The target is a glycosyltransferase family 2 protein from Bacteroidales: MKISVVTVCYNAADTIERTMLSVLNQTYHDIEYIIIDGGSTDGTVDIIRKYADKIAYWVSEPDKGIYDAMNKGIKVATGEWINFMNAGDIFCDKNVLTNIFSTGSVDEYSFLFSDFYVYEKGIKIKVSASYEKGILLHQSIIYKRKLHDRLGDYIVTPHYIVSDYLFFNLVPSNEIMKVDFPISINQEGGVSGGEWCWYQKLCVDYIFDRIPIQRLIRVLLISKCRMLLHNFLKK

The starting design is an 82-residue minibinder: SEAEELEKQLKEAYEELQRALAAMPASPKGDPELDRQARRSGIAGAIHRILIGDHPAGERPVLNKLLRRFEIAKELNRLKNQ

Co-folded model of the target and the binder:
Amino acid sequence: MKISVVTVCYNAADTIERTMLSVLNQTYHDIEYIIIDGGSTDGTVDIIRKYADKIAYWVSEPDKGIYDAMNKGIKVATGEWINFMNAGDIFCDKNVLTNIFSTGSVDEYSFLFSDFYVYEKGIKIKVSASYEKGILLHQSIIYKRKLHDRLGDYIVTPHYIVSDYLFFNLVPSNEIMKVDFPISINQEGGVSGGEWCWYQKLCVDYIFDRIPIQRLIRVLLISKCRMLLHNFLKK
Amino acid sequence: SEAEELEKQLKEAYEELQRALAAMPASPKGDPELDRQARRSGIAGAIHRILIGDHPAGERPVLNKLLRRFEIAKELNRLKNQ
């Protein structure tokens, strides 16, 4: 089964090579590697060119943010399956894709997710993923590319909306499978989500009936109160 | 089939939503400090308004298209899990 792996990058000269090598060193051979660069000026493009003979498609041009770049990747992808391995993240090991596609039941599903690793203060921590709880990482998701023909592409907005999480919630639950092993490592610590991303995720959870409105309001109010109190005590 | 029709509607709803997002008025900007304050206040207010129904006039059609898309997706999920 062919998989399109898409790397999105912008001014990622210090991180992109390890991401590229984690893809290129996979023991699985039927990979269409796609790189969408957002018009980098820091040497990122020179690194991409170093491996250009091993990349099926790449482009460097301005974009309207990460989801615009991902949609460019979707437009050129031809694989039956797609994964986004953005600059700064890596596959867990060289056998991840081989192990996924040797699992006999995956072709009964359209959307695969797994546990994943993050680094917190130099310590590698395993996160237990849950579709029901909305604990998902884009880099540890592999899905049938034709889902975009059925459900639409990523929504592009100027305000860093969690368009990947919105898209994941559109997939019918009987088409979703959790694989038994982690797929990816977030090498940059995974702490850059910020308060805004968290609020957006909670809003999505409410919209999809994962939490009632009372819980959304309560969590947002408590979070703001804790932040204000914490800043006051820290003076 | 009914599922195929819902998927067609879901894809069409995506296109409508994306066009509506592209047509939204740009936020006023200038002074970086005022922009930061507007984003912080507007972000929390926008989350509240989107979910409670009190939002800027330019965002209400976007919210309606987003909610329509989600209702189609919920119906598709019910149908596929019968």

The binder's first helix follows the target from R150 into a loop running through I155 and T157. Its third helix meets target C203. Its fourth covers a hydrophobic patch of target L166, L170, I207 and F208, and reaches polar partners at S173, N174, E175 and D209. All structures and binding effects here are computed, and none has been tested by experiment. Each step swaps binder residues in the working design, the best so far, and is judged against it.

Can you tell me whether E7K/F70V improves affinity for the target?

Result: No, predicted affinity drops sharply. Binder E7 forms a salt bridge with target R150, and F70 covers the hydrophobic patch. Lysine reverses the charge and valine offers less surface, but the variant has no reliable bound position, and neither swap can be singled out.

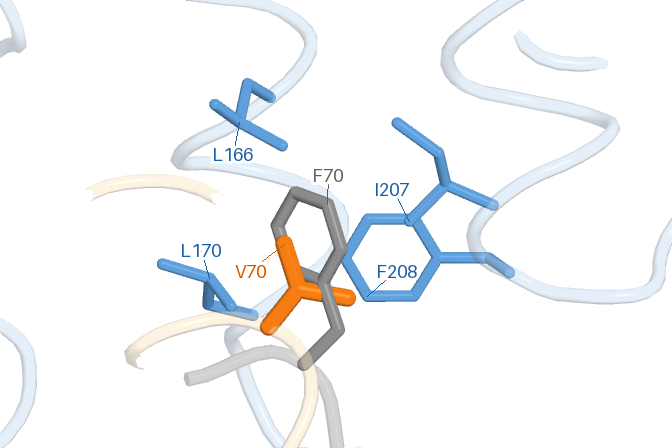
F70V beside target L166, L170, I207 and F208, with the old side chain gray, the new one orange and target residues blue. Throughout, dashed lines are the polar contacts of just the one model drawn; some don't hold up in repeat predictions, and the text doesn't count them.

Is the E7K/R69F variant a weaker or stronger partner?

Result: Much weaker, the prediction suggests, with no settled placement. Alongside the same charge reversal, binder R69 gives up a side chain able to donate hydrogen bonds where it meets the backbone of target L151. Either loss could matter.

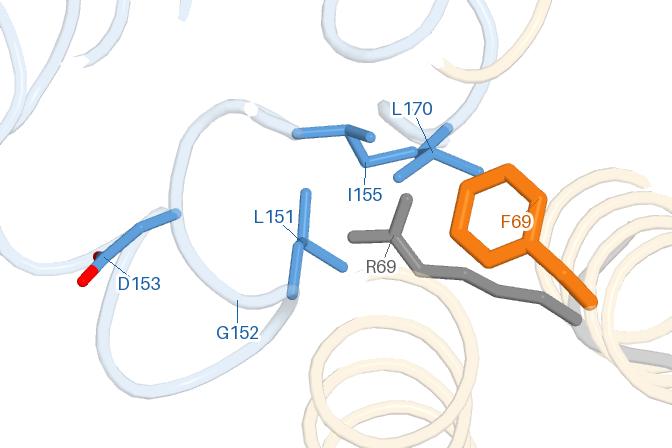
R69F laid onto the earlier pose, near target L151, I155 and L170.

Is Y14I/K80L predicted to be the better binder here?

Result: No, predicted far worse, and it cannot be placed reliably. Binder Y14 lies across target G152, D153 and I155, while K80 pairs with target E175. Losing a broad ring and a salt bridge together may loosen the hold of both helices.

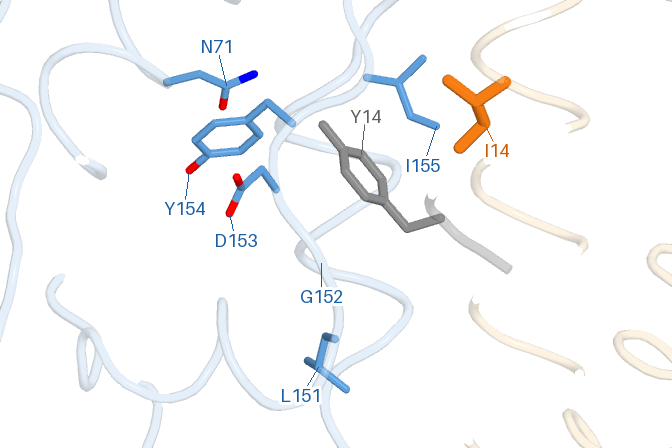
Y14I laid onto the earlier pose, near target G152, D153, Y154 and I155.

Does binding survive L66W intact?

Result: No, modelled binding weakens greatly. Binder L66 only grazes target I155 and I207, but light contact need not mean spare room. Tryptophan may be too bulky here, though no dependable complex emerges to confirm that.

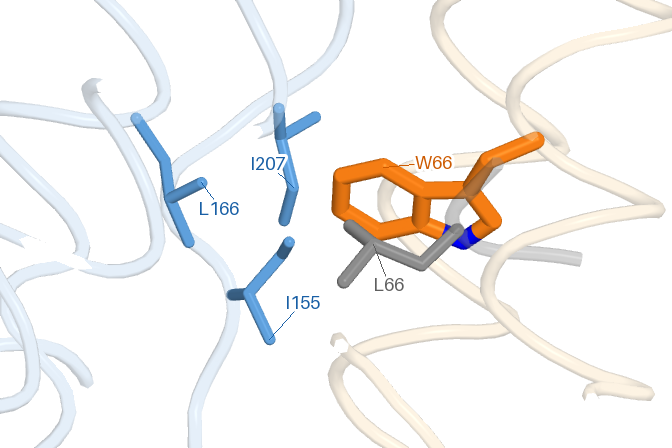
L66W laid onto the earlier pose, near target I155, L166 and I207.

Would you say E7W/F70W improves affinity?

Result: No, computed affinity falls steeply, and the binder's position becomes uncertain. Tryptophan cannot replace the salt bridge from E7 to target R150, and a larger ring at binder position 70 may crowd the hydrophobic patch. The start remains the working design.

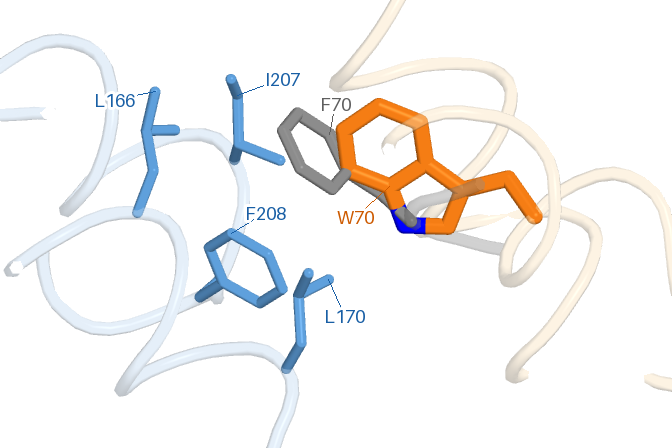
F70W beside target L166, L170, I207 and F208.

Does I52F make a weaker or stronger partner?

Result: Stronger, by prediction. In the binder's third helix, I52 has no lasting contact with the target, whereas F52 reaches target I161, plausibly because the ring extends farther. Elsewhere, binder Q18 settles against target V156, L66 meets L166, and the backbone of I50 hydrogen-bonds to W196. I52F joins the working design.

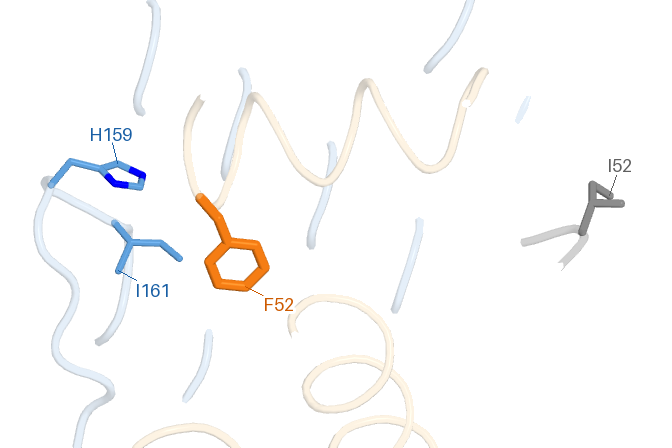
I52F near target H159 and I161, with the old binder laid onto the new pose.

Should we expect L10V/L76W to be the better binder?

Result: No, it is predicted to be much worse. Binder L10 now only brushes target R150, L151 and L170, while L76 rests on P172. One side chain shrinks as the other grows, and without a credible bound arrangement the contacts cannot tell us which hurts.

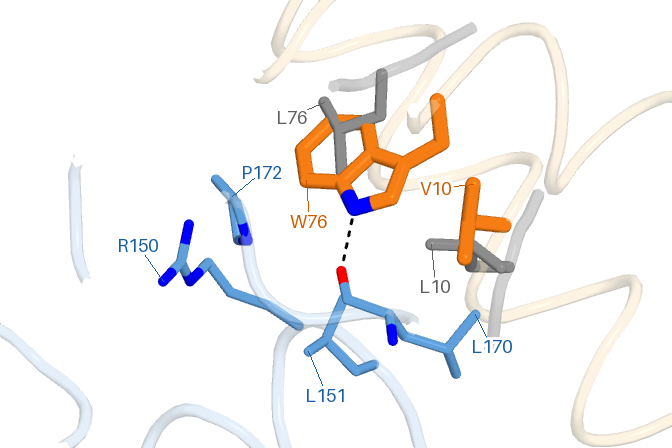
L10V/L76W beside target R150, L151, L170 and P172.

Does binding come through I50F/F70V intact?

Result: Yes, and it is predicted to improve. Binder F50 keeps the packing on target W196, Y199 and C203 and adds L220. Its backbone still hydrogen-bonds to Q200, though no longer to W196. Binder V70 retains target I207 and F208 but gives up L166, L170 and V204, while binder I47 and L66 gain contact with I207. A ring seems well suited to the aromatic, hydrophobic surface facing position 50, although this step cannot divide the credit. Both swaps are carried forward.

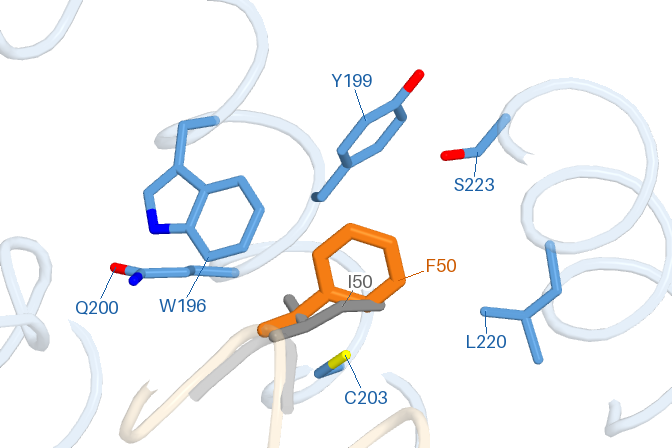
I50F beside target W196, Y199, Q200, C203 and L220.

Could you tell me whether K80Q/N81Y raises affinity?

Result: No, expected affinity drops a long way. Binder Q80 keeps the contact with target P172 and the backbone hydrogen bond to N174, but loses the E175 salt bridge. Y81 abandons the contacts N81 makes with target S173 and N174. Binder Y14, I43 and I47 also lose contacts, so the cost may extend beyond this polar edge.

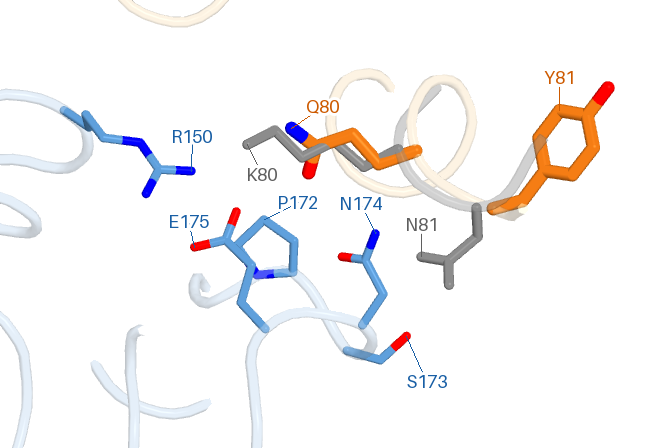
K80Q/N81Y beside target P172, S173, N174 and E175.

Is K80L alone a weaker or stronger partner?

Result: Far weaker in the prediction, with no trustworthy placement. Leucine removes a positive charge near target R150, but also the salt bridge to E175. Since neutral glutamine loses that bridge too, the attraction probably outweighs the repulsion.

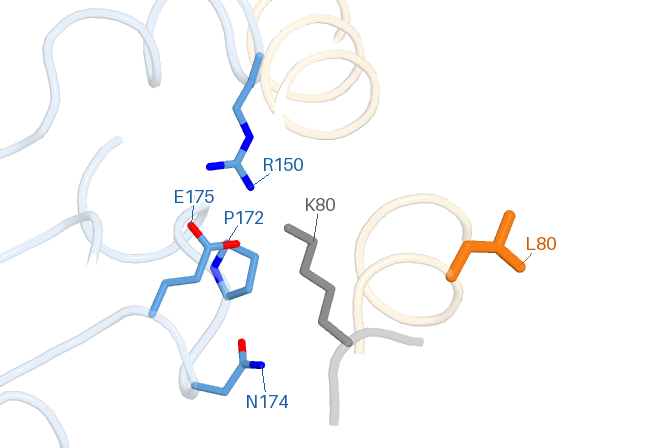
K80L laid onto the earlier pose, near target R150, P172, N174 and E175.

Is the R69W/L76I variant predicted to bind better?

Result: No, predicted comparable. Binder W69 preserves the hydrogen bond to the backbone of target L151 and adds packing on I155, L166 and L170. However, I76 only skims target P172, and binder E7 and K11 lose packing on R150 and G152. Gains and losses may cancel, and neither swap is kept.

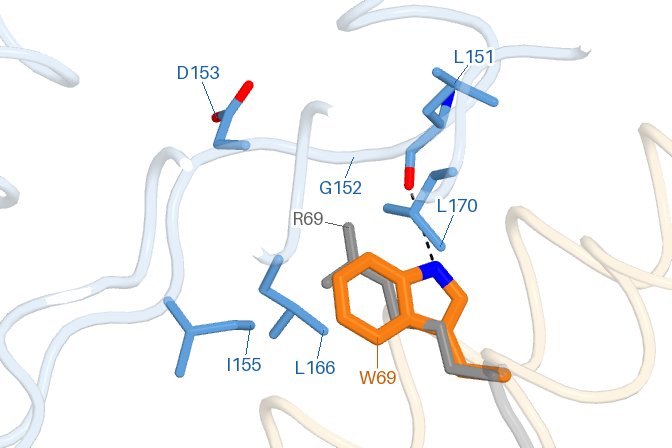
R69W beside target L151, I155, L166 and L170.

Does binding withstand E7K/L10V?

Result: No, it is modelled as much weaker, and no clear complex forms. Lysine would put a like charge beside target R150, while valine shortens the side chain resting on L151. Repeated failures with E7K make it a suspect, though it always has company.

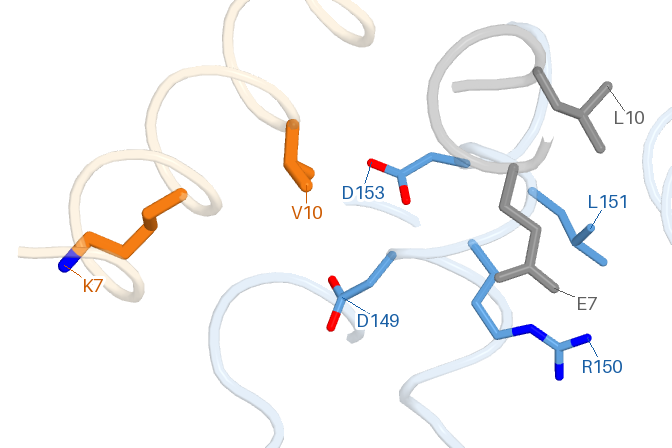
E7K/L10V laid onto the earlier pose, near target D149, R150, L151 and D153.

Do you think R69F/K74E improves affinity?

Result: No, predicted affinity plunges, leaving the placement unresolved. Binder K74 hydrogen-bonds to the backbone of target I207, lies against F208 and pairs with D209, which glutamate would likely repel. Phenylalanine at binder position 69 also lacks the hydrogen-bond donor that arginine and tryptophan both offer.

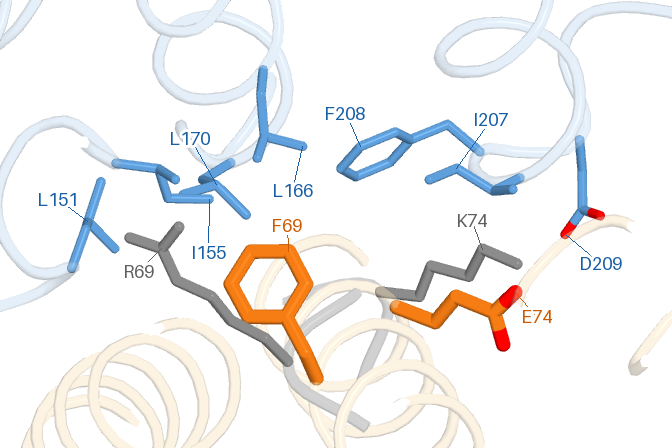
R69F/K74E laid onto the earlier pose, near target L151, I207, F208 and D209.

Is the G53L variant a weaker or stronger partner?

Result: Apparently neither, as computed. Binder G53 sits in a loop just within reach of target H159, and leucine finds no steady partner there. Binder I47 and L51 shed some packing without an evident penalty. The working design keeps glycine.

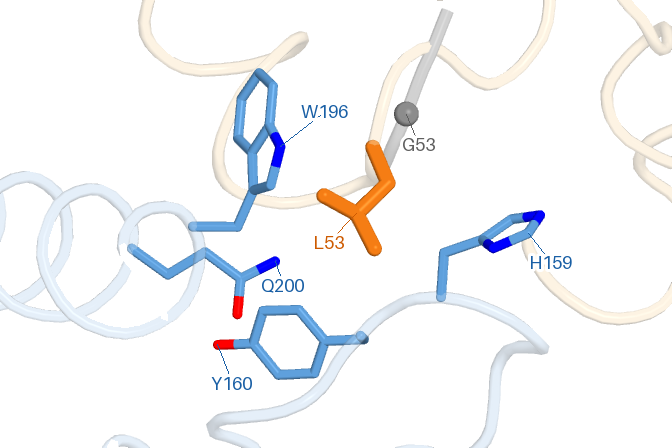
G53L near target H159, Y160, W196 and Q200.

Is L21I/P25E predicted to be the better binder?

Result: Yes, predicted better. Binder I21 rests on target T157 just as leucine does, and E25 reaches target P158, where proline makes no lasting contact. Replacing proline might also steady the first helix, but the separate contributions are unknown. Both swaps enter the working design.

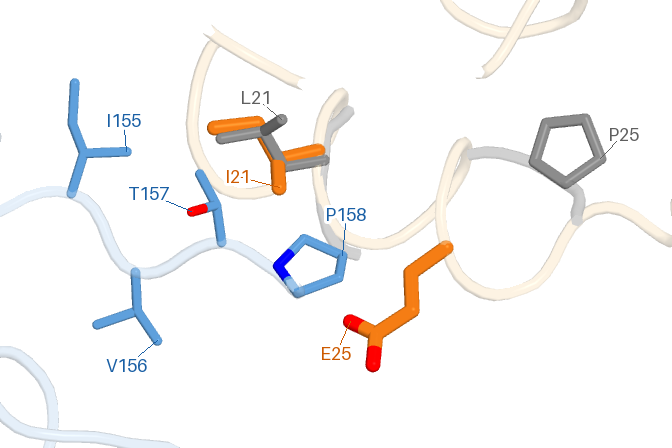
L21I/P25E beside target I155, V156, T157 and P158.

Does binding stay intact with N77L?

Result: No, predicted binding weakens severely, and the binder finds no convincing position. Binder N77 hydrogen-bonds to both the backbone and the side chain of target S173. Leucine is similar in size but lacks the amide, which points to those bonds as the important loss.

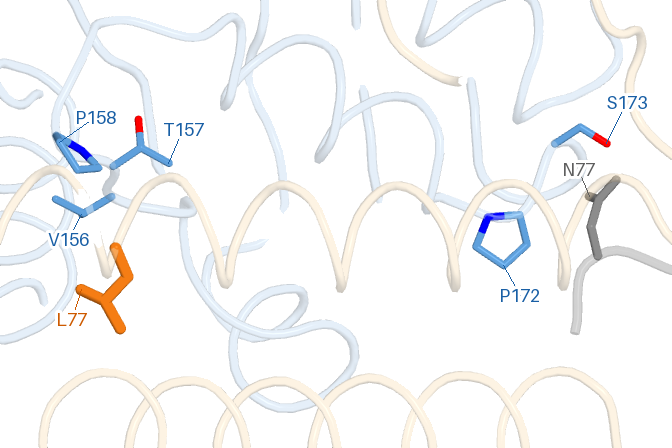
N77L laid onto the earlier pose, with target P172 and S173 among the residues drawn.

Can you say whether E25F/F50Q improves affinity?

Result: No, modelled affinity drops heavily. Binder F25 contacts target H159 in place of P158. Q50 merely grazes target W196 and Q200, giving up the ring's packing across W196, Y199, C203 and L220. That looks the likelier cause, though the swaps are not separated.

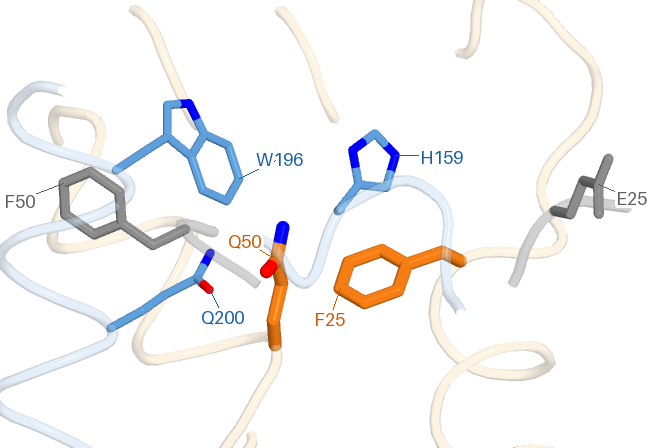
E25F/F50Q near target H159, W196 and Q200, with the old binder laid onto the new pose.

Does E7K/F50M give a weaker or stronger partner?

Result: Much weaker, the prediction indicates, with no dependable bound structure. Methionine is hydrophobic but offers no flat ring to target W196 and Y199. Because the salt bridge to target R150 goes as well, methionine cannot be judged alone.

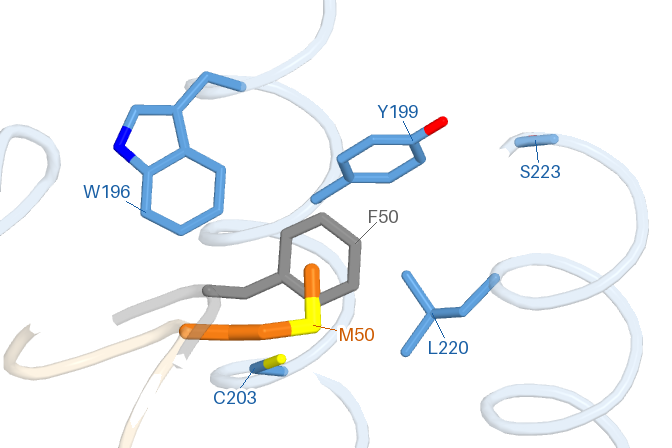
F50M beside target W196, Y199, C203 and L220.

The best design of the series carries L21I/P25E/I50F/I52F/F70V and is predicted to bind far better than the start: SEAEELEKQLKEAYEELQRAIAAMEASPKGDPELDRQARRSGIAGAIHRFLFGDHPAGERPVLNKLLRRVEIAKELNRLKNQ

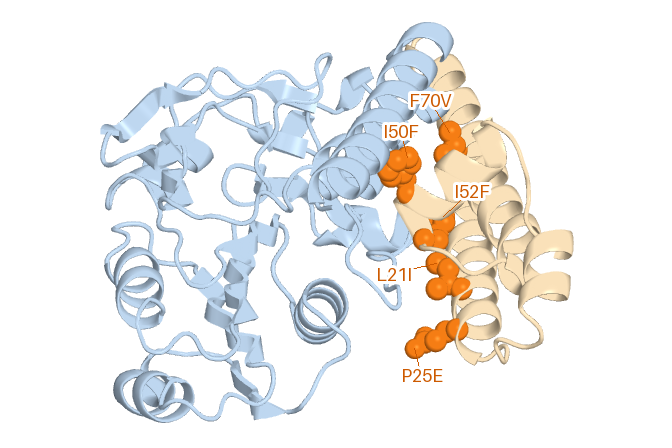
The whole final complex, with the target pale blue, the binder pale orange and side chains that differ from the start as orange spheres.

What, then, does this target want from a binder? On the third helix, the predictions favor hydrophobic side chains, with phenylalanine at position 50 against target W196, Y199, C203 and L220. They also favor phenylalanine at 52, which helps by itself and lies against target T157 in the final complex. Along the first helix, the favored design lays Y14, I21 and E25 against the target loop from G152 to P158 and keeps an acid at position 7 opposite R150.

On the fourth helix, the predictions favor modest hydrophobic side chains, L66 and V70, near target I207, followed by matched polar groups. The clearest cases are the amide of binder N77 for target S173 and the positive charge of K80 for E175. Support for binder K74 opposite D209, and for a hydrogen-bond donor at 69, comes only from paired swaps. The predictions argue against tryptophan at 66, leucine at 77 or 80 and, less directly, reversed charges at 7 or 74 and a polar side chain at 50.